Scientist: The target is the FKBP-type PPIase domain of trigger factor from Mycoplasma mobile.

Target sequence: TDTVNIDYVGKIDGEEFDGGKASSHELVIGSKSFIDNFEDQLIGFKSGDKVEVKVSFPDDYHSSKFAGKKAIFDVKINDVFTKEKP

Starting antibody Fv: VH: EVQLVESGGGVVQPGRSLRLSCAASGFTFSDHYMHWVRQAPGKGPEWVAVIKPSGRVIHSADSVKGRFTISRDNSFNTLYLQMNSLGPEDTAVYYCARLMIYTALRKPREDDHFWGQGTLVTVSS VL: QSVLTQPPSVSGAPGQRVTISCTGSSSNILDFTEVHWYQQLPGRAPKLLIFDNNQRPSGVPDRFSGSKSGTSASLAITGLQTEDEAYYYCQSYDDSLKVVVFGGGTKVTVL

Predicted starting complex, target first:
Amino acid sequence: TDTVNIDYVGKIDGEEFDGGKASSHELVIGSKSFIDNFEDQLIGFKSGDKVEVKVSFPDDYHSSKFAGKKAIFDVKINDVFTKEKP
Amino acid sequence: EVQLVESGGGVVQPGRSLRLSCAASGFTFSDHYMHWVRQAPGKGPEWVAVIKPSGRVIHSADSVKGRFTISRDNSFNTLYLQMNSLGPEDTAVYYCARLMIYTALRKPREDDHFWGQGTLVTVSS
Amino acid sequence: QSVLTQPPSVSGAPGQRVTISCTGSSSNILDFTEVHWYQQLPGRAPKLLIFDNNQRPSGVPDRFSGSKSGTSASLAITGLQTEDEAYYYCQSYDDSLKVVVFGGGTKVTVL
């Protein structure tokens, strides 16, 4: 399981939205901390890569503003940290 | 069950240093952002510092910037706060906390907000 | 001092309703940000009471409820009991500062 340091900017219907942008965010791949299919789309990339990530917010998402919406995230992978054995 | 246990508090003179520790158990410590939050007597909590899962890129409150350093040892599931140049305004109970870092991409969960029992730091001459 | 503003105290008789306001700004209490509430008994650490504006964790009685409107949030305690005498704190995330922020706390006194 890898940890990535990412910058991302998300858009719904072509417009940036609050809470959809971050710099130097650390995300543990496989932790299921982000919505489904976001983390999986980052597997196999390396430092310096830019990735377009497409997700759908679940219909029952806690924020009605996002629930059921499709978003496109431009993600830059700044670093990849591979965990050693425990 | 999640447990966070702080230690290292005490009474110190102004200008001195202390190092706080927080032992974590009951969750995968290395997956989480961790925080120090302090609470001066009779006042509300004040966020002090946050650290990323990897231990890189430390963010701290302006009131402690340059004096306090947050760190972690994921091998021993321990969070640290090095406090230098302590003054009376730093007198507080210091809590180790696992708090949600906001993003639109993460659902809040009931288990995203845990605090330790705290350790008292008193700075007096 | 605190980023979020709460009244310093409220009081009520047993069985009554009290409310605690938490006033923020357009940078920290927004439509998409979540307000959390903590109960702190004397000498104890804060304990999560309400999360995600209005959700109760397991074990929290339904006489505690939360709401959010505009740049403010509110905690309500109905059927006030002597054990509810405590400090209550709101928490949010400040999108401008990129950090968690807290209210100054409200002492609830049961008369």
């Amino acid at each position: 399981t890898d940890t990535v340091n990412i910058d991302y900017v998300g858009k719904i219907d072509g417009e940036e939205f609050d809470g959809g942008k971050a710099s130097s965010h650390e995300l543990v791949i496989g932790s299921k901390s982000f919505i489904d299919n976001f983390e999986d789309q980052l597997i196999g990339f390396k430092s310096g890569d830019k990735v377009e990530v497409k997700v759908s917010f679940p219909d029952d998402y806690h924020s009605s503003k996002f629930a059921g919406k499709k978003a496109i995230f431009d993600v830059k992978i700044n670093d990849v940290f591979t965990k050693e054995k425990p | 069950e999640v447990q966070l246990v702080e230690s290292g508090g005490g009474v110190v003179q102004p200008g001195r240093s202390l190092r706080l520790s927080c032992a974590a158990s009951g969750f995968t410590f290395s997956d989480h952002y961790m925080h120090w939050v302090r609470q001066a007597p009779g006042k509300g909590p004040e966020w002090v510092a946050v650290i990323k899962p990897s231990g890189r890129v430390i963010h701290s409150a302006d009131s402690v910037k340059g004096r306090f350093t947050i760190s972690r040892d994921n091998s021993f599931n321990t969070l640290y706060l090095q406090m230098n140049s302590l003054g009376p305004e730093d007198t507080a109970v210091y809590y180790c906390a696992r708090l949600m870092i906001y993003t639109a991409l993460r659902k809040p969960r009931e288990d995203d907000h845990f605090w330790g029992q705290g350790t008292l730091v008193t700075v007096s001459s | 001092q605190s980023v979020l503003t709460q009244p310093p105290s409220v009081s009520g008789a047993p069985g009554q309703r009290v409310t605690i306001s938490c006033t923020g700004s357009s940078s920290n209490i927004l439509d998409f940000t979540e307000v959390h509430w903590y109960q702190q008994l004397p000498g104890r650490a804060p304990k999560l009471l309400i999360f995600d504006n209005n959700q109760r964790p397991s074990g929290v009685p339904d006489r505690f409820s939360g709401s959010k409107s505009g740049t403010s949030a509110s905690l309500a305690i109905t059927g006030l009991q002597t054990e509810d005498e405590a400090y209550y704190y709101c928490q949010s995330y400040d999108d401008s500062l990129k950090v968690v922020v807290f209210g100054g706390g409200t002492k609830v006194t049961v008369l």

Colleague: Every structure here is a model, and whether a change helps, harms or preserves binding is computed, not measured.

Scientist: What happens with arginine in place of H:Lys52 and glutamate in place of L:Asp52?

Colleague: Predicted binding stays about level. H: and L: mark the antibody's heavy and light chains, each numbered sequentially; unprefixed residues are the target's. In CDR-H2, arginine keeps lysine's contacts with Glu26 and the Ser24 backbone and adds a hydrogen bond to Ser24. In CDR-L2, glutamate loses aspartate's contact with His62. Gains and losses may cancel, and the starting design remains the current lead.

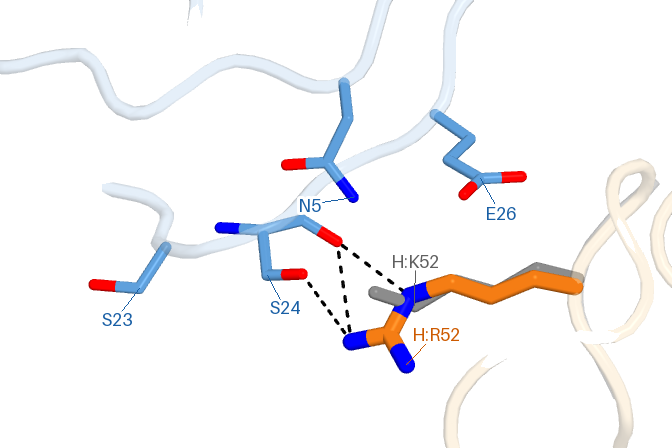
Arginine in place of H:Lys52 near Ser24 and Glu26, with the old side chain gray, the new one orange and target residues blue. The close-ups each come from a single predicted structure, whose polar contacts are dashed; the description keeps to bonds found in a majority of the models.

Scientist: And leucine in place of H:Asp31, with phenylalanine in place of H:Ala104?

Colleague: The predicted effect is roughly neutral. Leucine in CDR-H1 still touches Val28 and reaches Ser31, but gives up the salt bridge to Lys83. Phenylalanine in CDR-H3 spreads onto Phe17, Gly20 and Phe57, while the backbone hydrogen bond to Gly19 disappears. Extra packing seems to come at the cost of polar contacts, and neither replacement is kept.

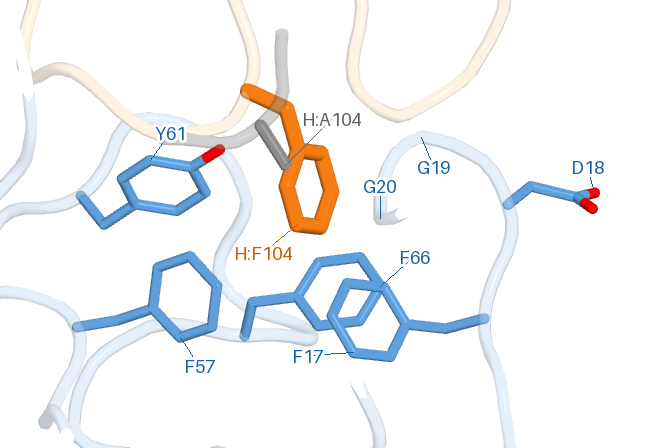
Phenylalanine in place of H:Ala104 among Phe17, Gly19, Phe57 and Phe66.

Scientist: What about phenylalanine in place of H:Tyr33?

Colleague: It underperforms in silico. This CDR-H1 tyrosine lies against His25 and Glu26 and hydrogen-bonds to the Glu26 backbone. The variant cannot be placed reliably, so its contacts are unknown. Since phenylalanine lacks only the hydroxyl, I infer that this group helps fasten the antibody to the target's strand.

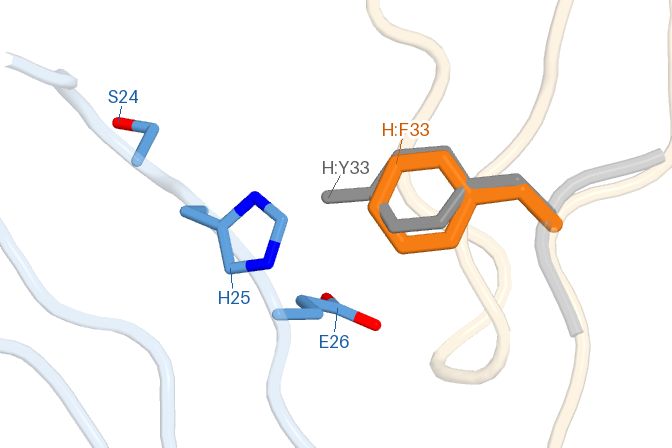
Phenylalanine in place of H:Tyr33 near His25 and Glu26, laid onto the earlier design's pose.

Scientist: How does glycine in place of H:Tyr102 fare, together with tryptophan in place of L:Asp31?

Colleague: That is a poorer predicted binder. The CDR-H3 tyrosine only grazes Gly19 and Phe66, and glycine makes no lasting contact. In CDR-L1, aspartate just brushes Lys65, whereas tryptophan rests on Asp18, Ser63 and Phe66. Glycine might loosen its loop despite that added packing, but the trial cannot separate the two replacements.

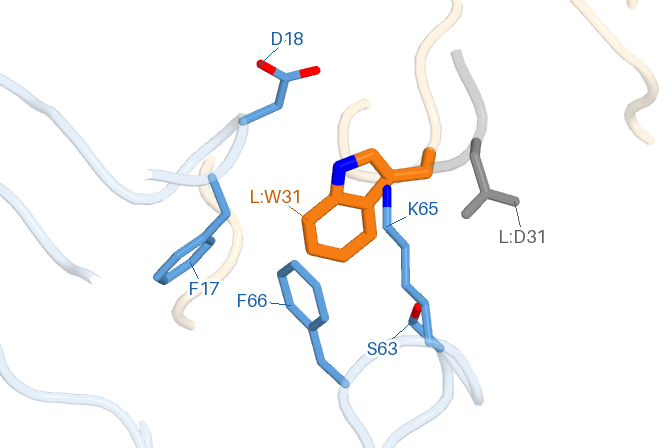
Tryptophan in place of L:Asp31 near Asp18, Ser63, Lys65 and Phe66.

Scientist: Suppose we have asparagine in place of H:Tyr33 and tryptophan in place of H:Pro53?

Colleague: The predicted effect is strongly negative. Both original residues touch Glu26, and the variant has no dependable bound arrangement. Asparagine probably cannot reproduce tyrosine's reach and ring packing, while tryptophan may crowd CDR-H2 against the strand. Either could be responsible.

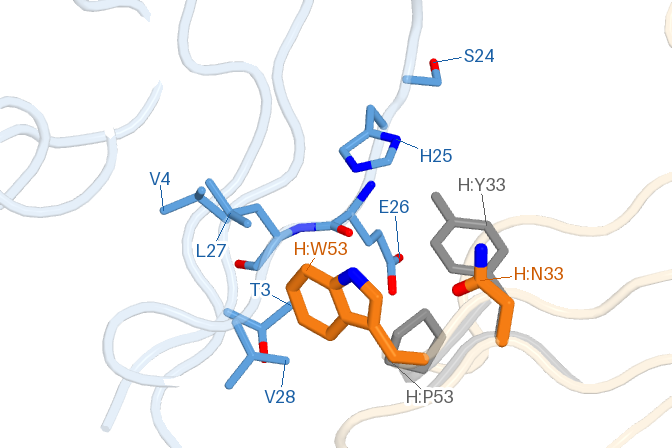
Tryptophan in place of H:Pro53 and asparagine in place of H:Tyr33 near His25, Glu26 and Val28, laid onto the earlier design's pose.

Scientist: What does tyrosine in place of L:Phe32 do?

Colleague: It performs much like the current lead in silico and is not adopted. Either ring in CDR-L1 rests against Asp18, Gly19 and Phe66. The added hydroxyl finds no hydrogen-bond partner on the target, so it appears to be tolerated without contributing.

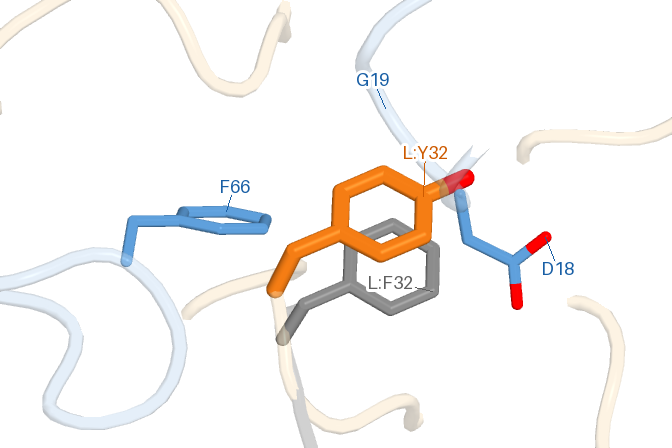
Tyrosine in place of L:Phe32 beside Asp18, Gly19 and Phe66.

Scientist: And proline in place of H:Arg106?

Colleague: That is predicted to destabilize the complex severely. This CDR-H3 arginine leans on Ser33, and its backbone hydrogen-bonds to Tyr61. With proline, the model settles on no trustworthy placement. Proline has no backbone NH and restricts the chain's angles, so it plausibly distorts the loop.

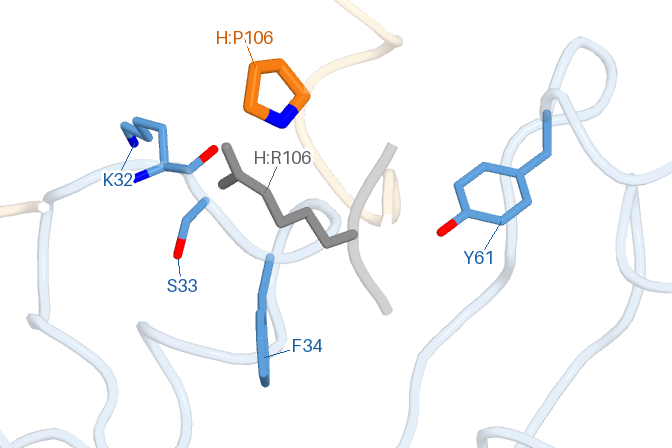
Proline in place of H:Arg106 near Ser33 and Tyr61, laid onto the earlier design's pose.

Scientist: What about proline in place of H:Ser54?

Colleague: It is a far poorer predicted binder. This CDR-H2 serine hydrogen-bonds to Glu26 through both its backbone and its side chain. The variant's position on the target is uncertain, but proline has neither the NH nor the hydroxyl to donate to a carboxylate, which is a likely cause.

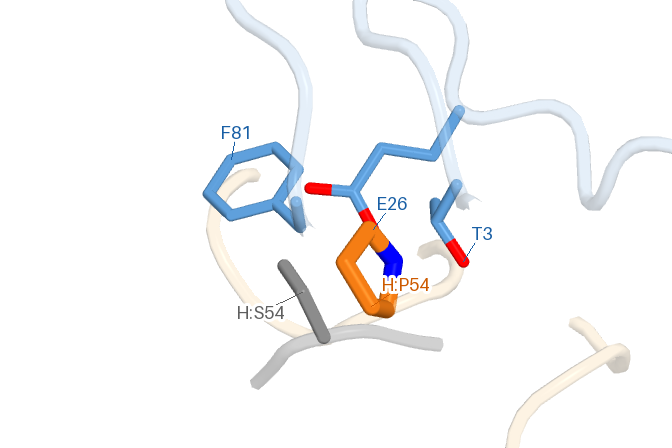
Proline in place of H:Ser54 near Thr3, Glu26 and Phe81, laid onto the earlier design's pose.

Scientist: How about glutamate in place of L:Asp31?

Colleague: It outperforms the starting design in silico by a wide margin and becomes the current lead. Aspartate only skims Lys65, and glutamate holds no consistent target contact, so its own contacts do not explain the gain. Elsewhere, H:Lys107 now meets His62 and L:Lys98 hydrogen-bonds to the Lys21 backbone, while L:Phe32 leaves Phe66. The longer side chain may act indirectly on how the loops settle.

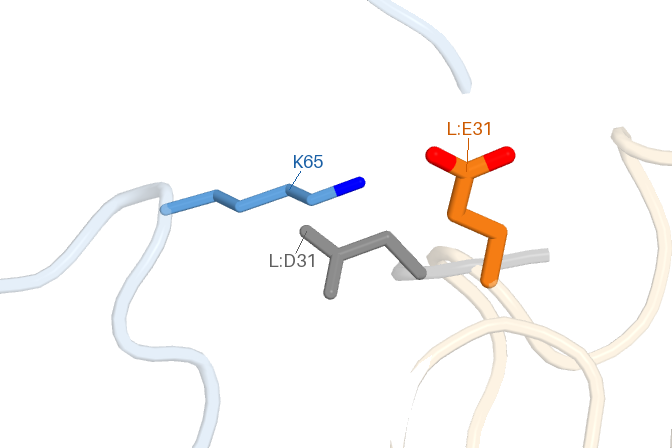
Glutamate in place of L:Asp31, shown with Lys65.

Scientist: With L:Glu31 carried forward, what comes of tyrosine in place of H:Lys52 and leucine in place of L:Phe32?

Colleague: The pair underperforms badly in silico. Tyrosine still touches Glu26 but loses lysine's hydrogen bonds to Ser24, and leucine drops the ring's contact with Asp18. H:Asp31 also slips off Val28, and H:Ala104 off Phe17. A rigid ring may fit poorly beside the strand, or leucine may cover too little surface; the trial does not say which.

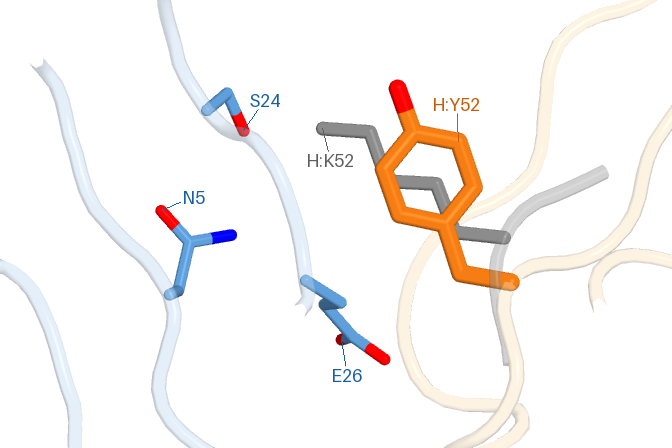
Tyrosine in place of H:Lys52 near Asn5, Ser24 and Glu26.

Scientist: And isoleucine in place of L:Asp95?

Colleague: The predicted effect is sharply negative. This CDR-L3 aspartate sits near the like-charged Asp18, but in the current lead it also hydrogen-bonds to the Gly19 backbone. Isoleucine stays clear of the target, and the bond from L:Lys98 to Lys21 goes too. Those polar contacts apparently matter more than relief from repulsion.

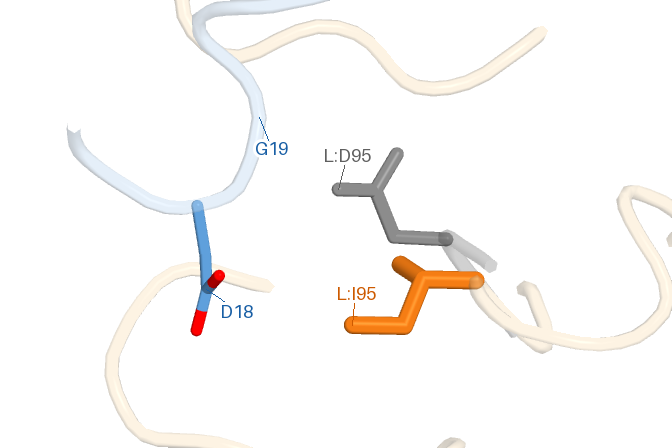
Isoleucine in place of L:Asp95 near Asp18 and Gly19.

Scientist: What about glutamine in place of H:Tyr33, along with histidine in place of H:Arg106?

Colleague: Together they are predicted to destabilize the complex greatly. Histidine preserves the contacts with Ser33 and Tyr61 and adds Phe34. Glutamine loses tyrosine's hold on His25 and Glu26, and hydrogen bonds from H:Lys52 to the Ser24 backbone and H:Thr103 to Gly19 also vanish. Given the phenylalanine trial, I suspect the missing tyrosine, though histidine is not cleared.

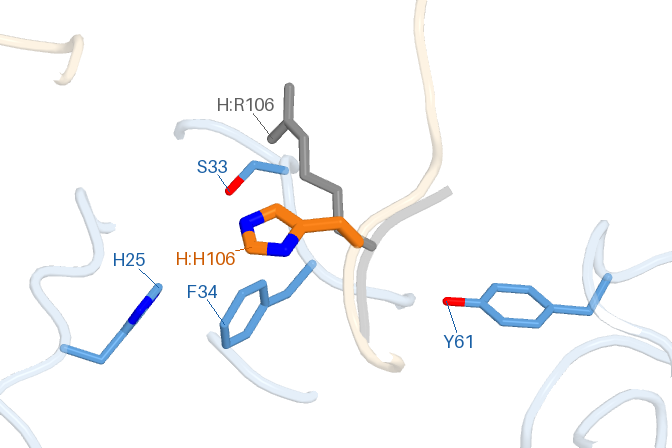
Histidine in place of H:Arg106 near Ser33, Phe34 and Tyr61.

Scientist: How does threonine in place of H:Ser54 compare?

Colleague: It makes a much poorer predicted binder. Threonine keeps both kinds of hydrogen bond to Glu26 and adds packing against Thr3 and Phe81, so the contacts do not account for the drop. Its branched side chain might strain the loop. Taken with proline, it suggests that this position is particular about shape as well as hydrogen bonding.

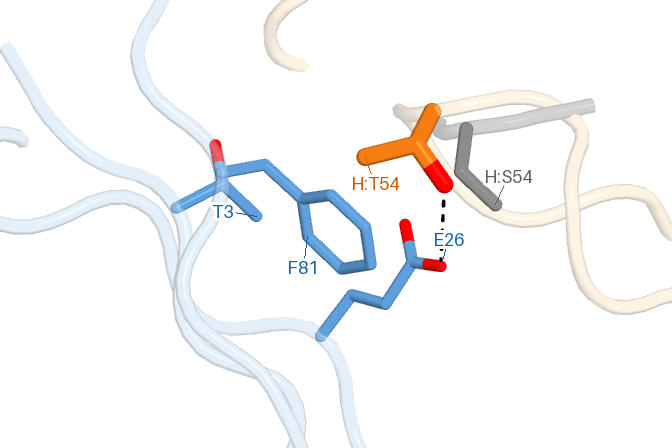
Threonine in place of H:Ser54 among Thr3, Glu26 and Phe81.

Scientist: And asparagine in place of H:Thr103?

Colleague: In silico, it underperforms by a long way. This CDR-H3 threonine hydrogen-bonds to both Tyr8 and the Gly19 backbone while resting on Phe34. Asparagine keeps Tyr8 and Phe34 but misses Gly19. The compact hydroxyl seems to have a geometry for bridging the two partners that the amide lacks.

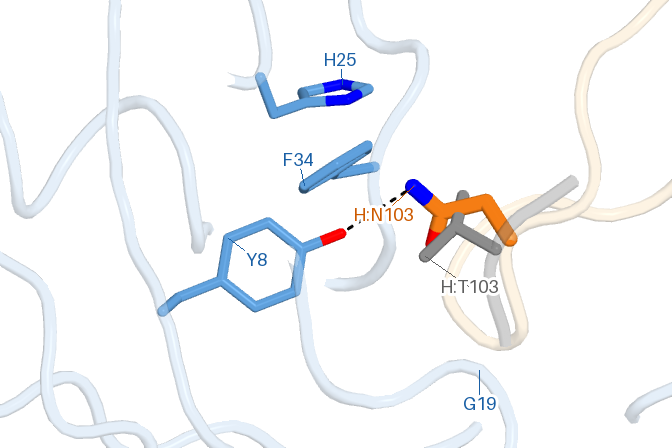
Asparagine in place of H:Thr103 near Tyr8, Gly19 and Phe34.

Scientist: What happens with serine in place of H:Lys52 and leucine in place of H:Pro53?

Colleague: The predicted effect is positive, and both join L:Glu31 in the current lead. Serine trades lysine's hydrogen bonds to Ser24 for one to Glu26. Leucine keeps proline's contact with Glu26, reaches Thr3 and, having a free backbone NH, adds another hydrogen bond to Glu26. Although H:Ser30 loses a backbone bond to Lys83, the fuller grip on Glu26 plausibly outweighs that. Neither replacement can be credited alone.

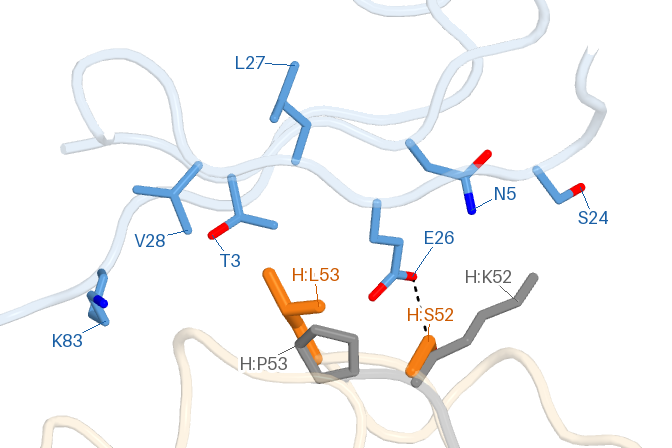
Leucine in place of H:Pro53 and serine in place of H:Lys52 near Thr3, Ser24 and Glu26.

Scientist: On that design, what does valine in place of H:Leu105 do?

Colleague: Predicted binding is essentially unchanged, so leucine stays. From CDR-H3, it nestles among Tyr8, Phe34, Ile35, Phe38 and Phe73, with a backbone-to-backbone hydrogen bond to Ile35. Valine loses Tyr8 and Phe38, picks up Phe57 and keeps the rest. This hydrophobic pocket seems to accept either aliphatic shape.

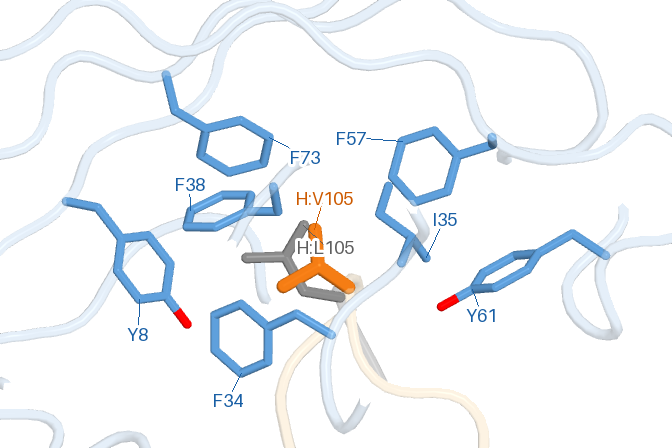
Valine in place of H:Leu105 among Tyr8, Phe34, Ile35, Phe57 and Phe73.

Scientist: And arginine in place of H:Leu105?

Colleague: That is a far poorer predicted binder. The antibody shifts, and arginine lies against Phe17, Gly19, Phe57 and Phe66, without the backbone bond to Ile35. H:Ala104 moves onto Phe34 and Phe73, and H:Thr103 loses its bond to Tyr8. A long, charged side chain probably cannot be buried where leucine and valine fit.

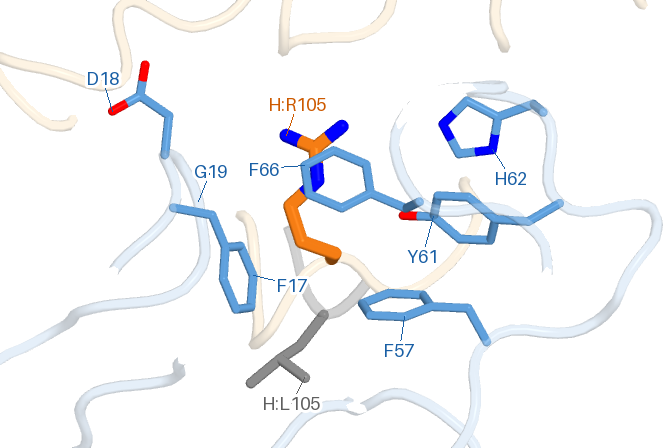
Arginine in place of H:Leu105 near Phe17, Gly19, Phe57 and Phe66.

Scientist: Which design comes out best overall?

Colleague: The one with glutamate in place of L:Asp31, serine in place of H:Lys52 and leucine in place of H:Pro53. It is a far better predicted binder than the starting design, and its interface is modelled with confidence.

Its sequence: VH: EVQLVESGGGVVQPGRSLRLSCAASGFTFSDHYMHWVRQAPGKGPEWVAVISLSGRVIHSADSVKGRFTISRDNSFNTLYLQMNSLGPEDTAVYYCARLMIYTALRKPREDDHFWGQGTLVTVSS VL: QSVLTQPPSVSGAPGQRVTISCTGSSSNILEFTEVHWYQQLPGRAPKLLIFDNNQRPSGVPDRFSGSKSGTSASLAITGLQTEDEAYYYCQSYDDSLKVVVFGGGTKVTVL

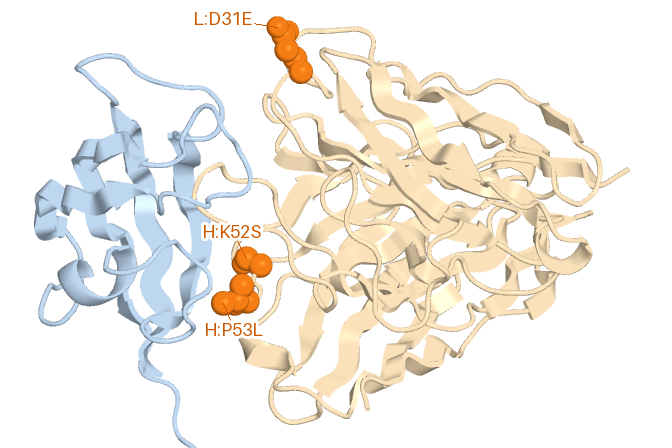
The whole final complex, with the target pale blue, the binder pale orange and side chains that differ from the start as orange spheres.

Scientist: So what does this target want from a binder?

Colleague: The predictions favor two main anchors. One is CDR-H3 in the aromatic pocket, with an aliphatic side chain at H:105, threonine at H:103 bridging Tyr8 and Gly19, and backbone hydrogen bonds from H:104 to H:106 reaching Gly19, Ile35 and Tyr61. The other is the strand around Glu26, held by the ring and hydroxyl of H:Tyr33 and the hydrogen bonds of H:Ser52, H:Leu53 and H:Ser54.

Around these, the best model has salt bridges from H:Asp31 to Lys83 and from H:Arg56 to Asp79, and L:Glu34 bonded to His62. On the light chain, the predictions favor glutamate at L:31, keeping aspartate at L:95, and either phenylalanine or tyrosine at L:32.

They argue against charge at H:105, proline at H:54 or H:106, and even modest changes to H:Tyr33, H:Ser54 or H:Thr103. Added packing alone is no guarantee of better predicted binding, especially when hydrogen bonds to the target's backbone are given up.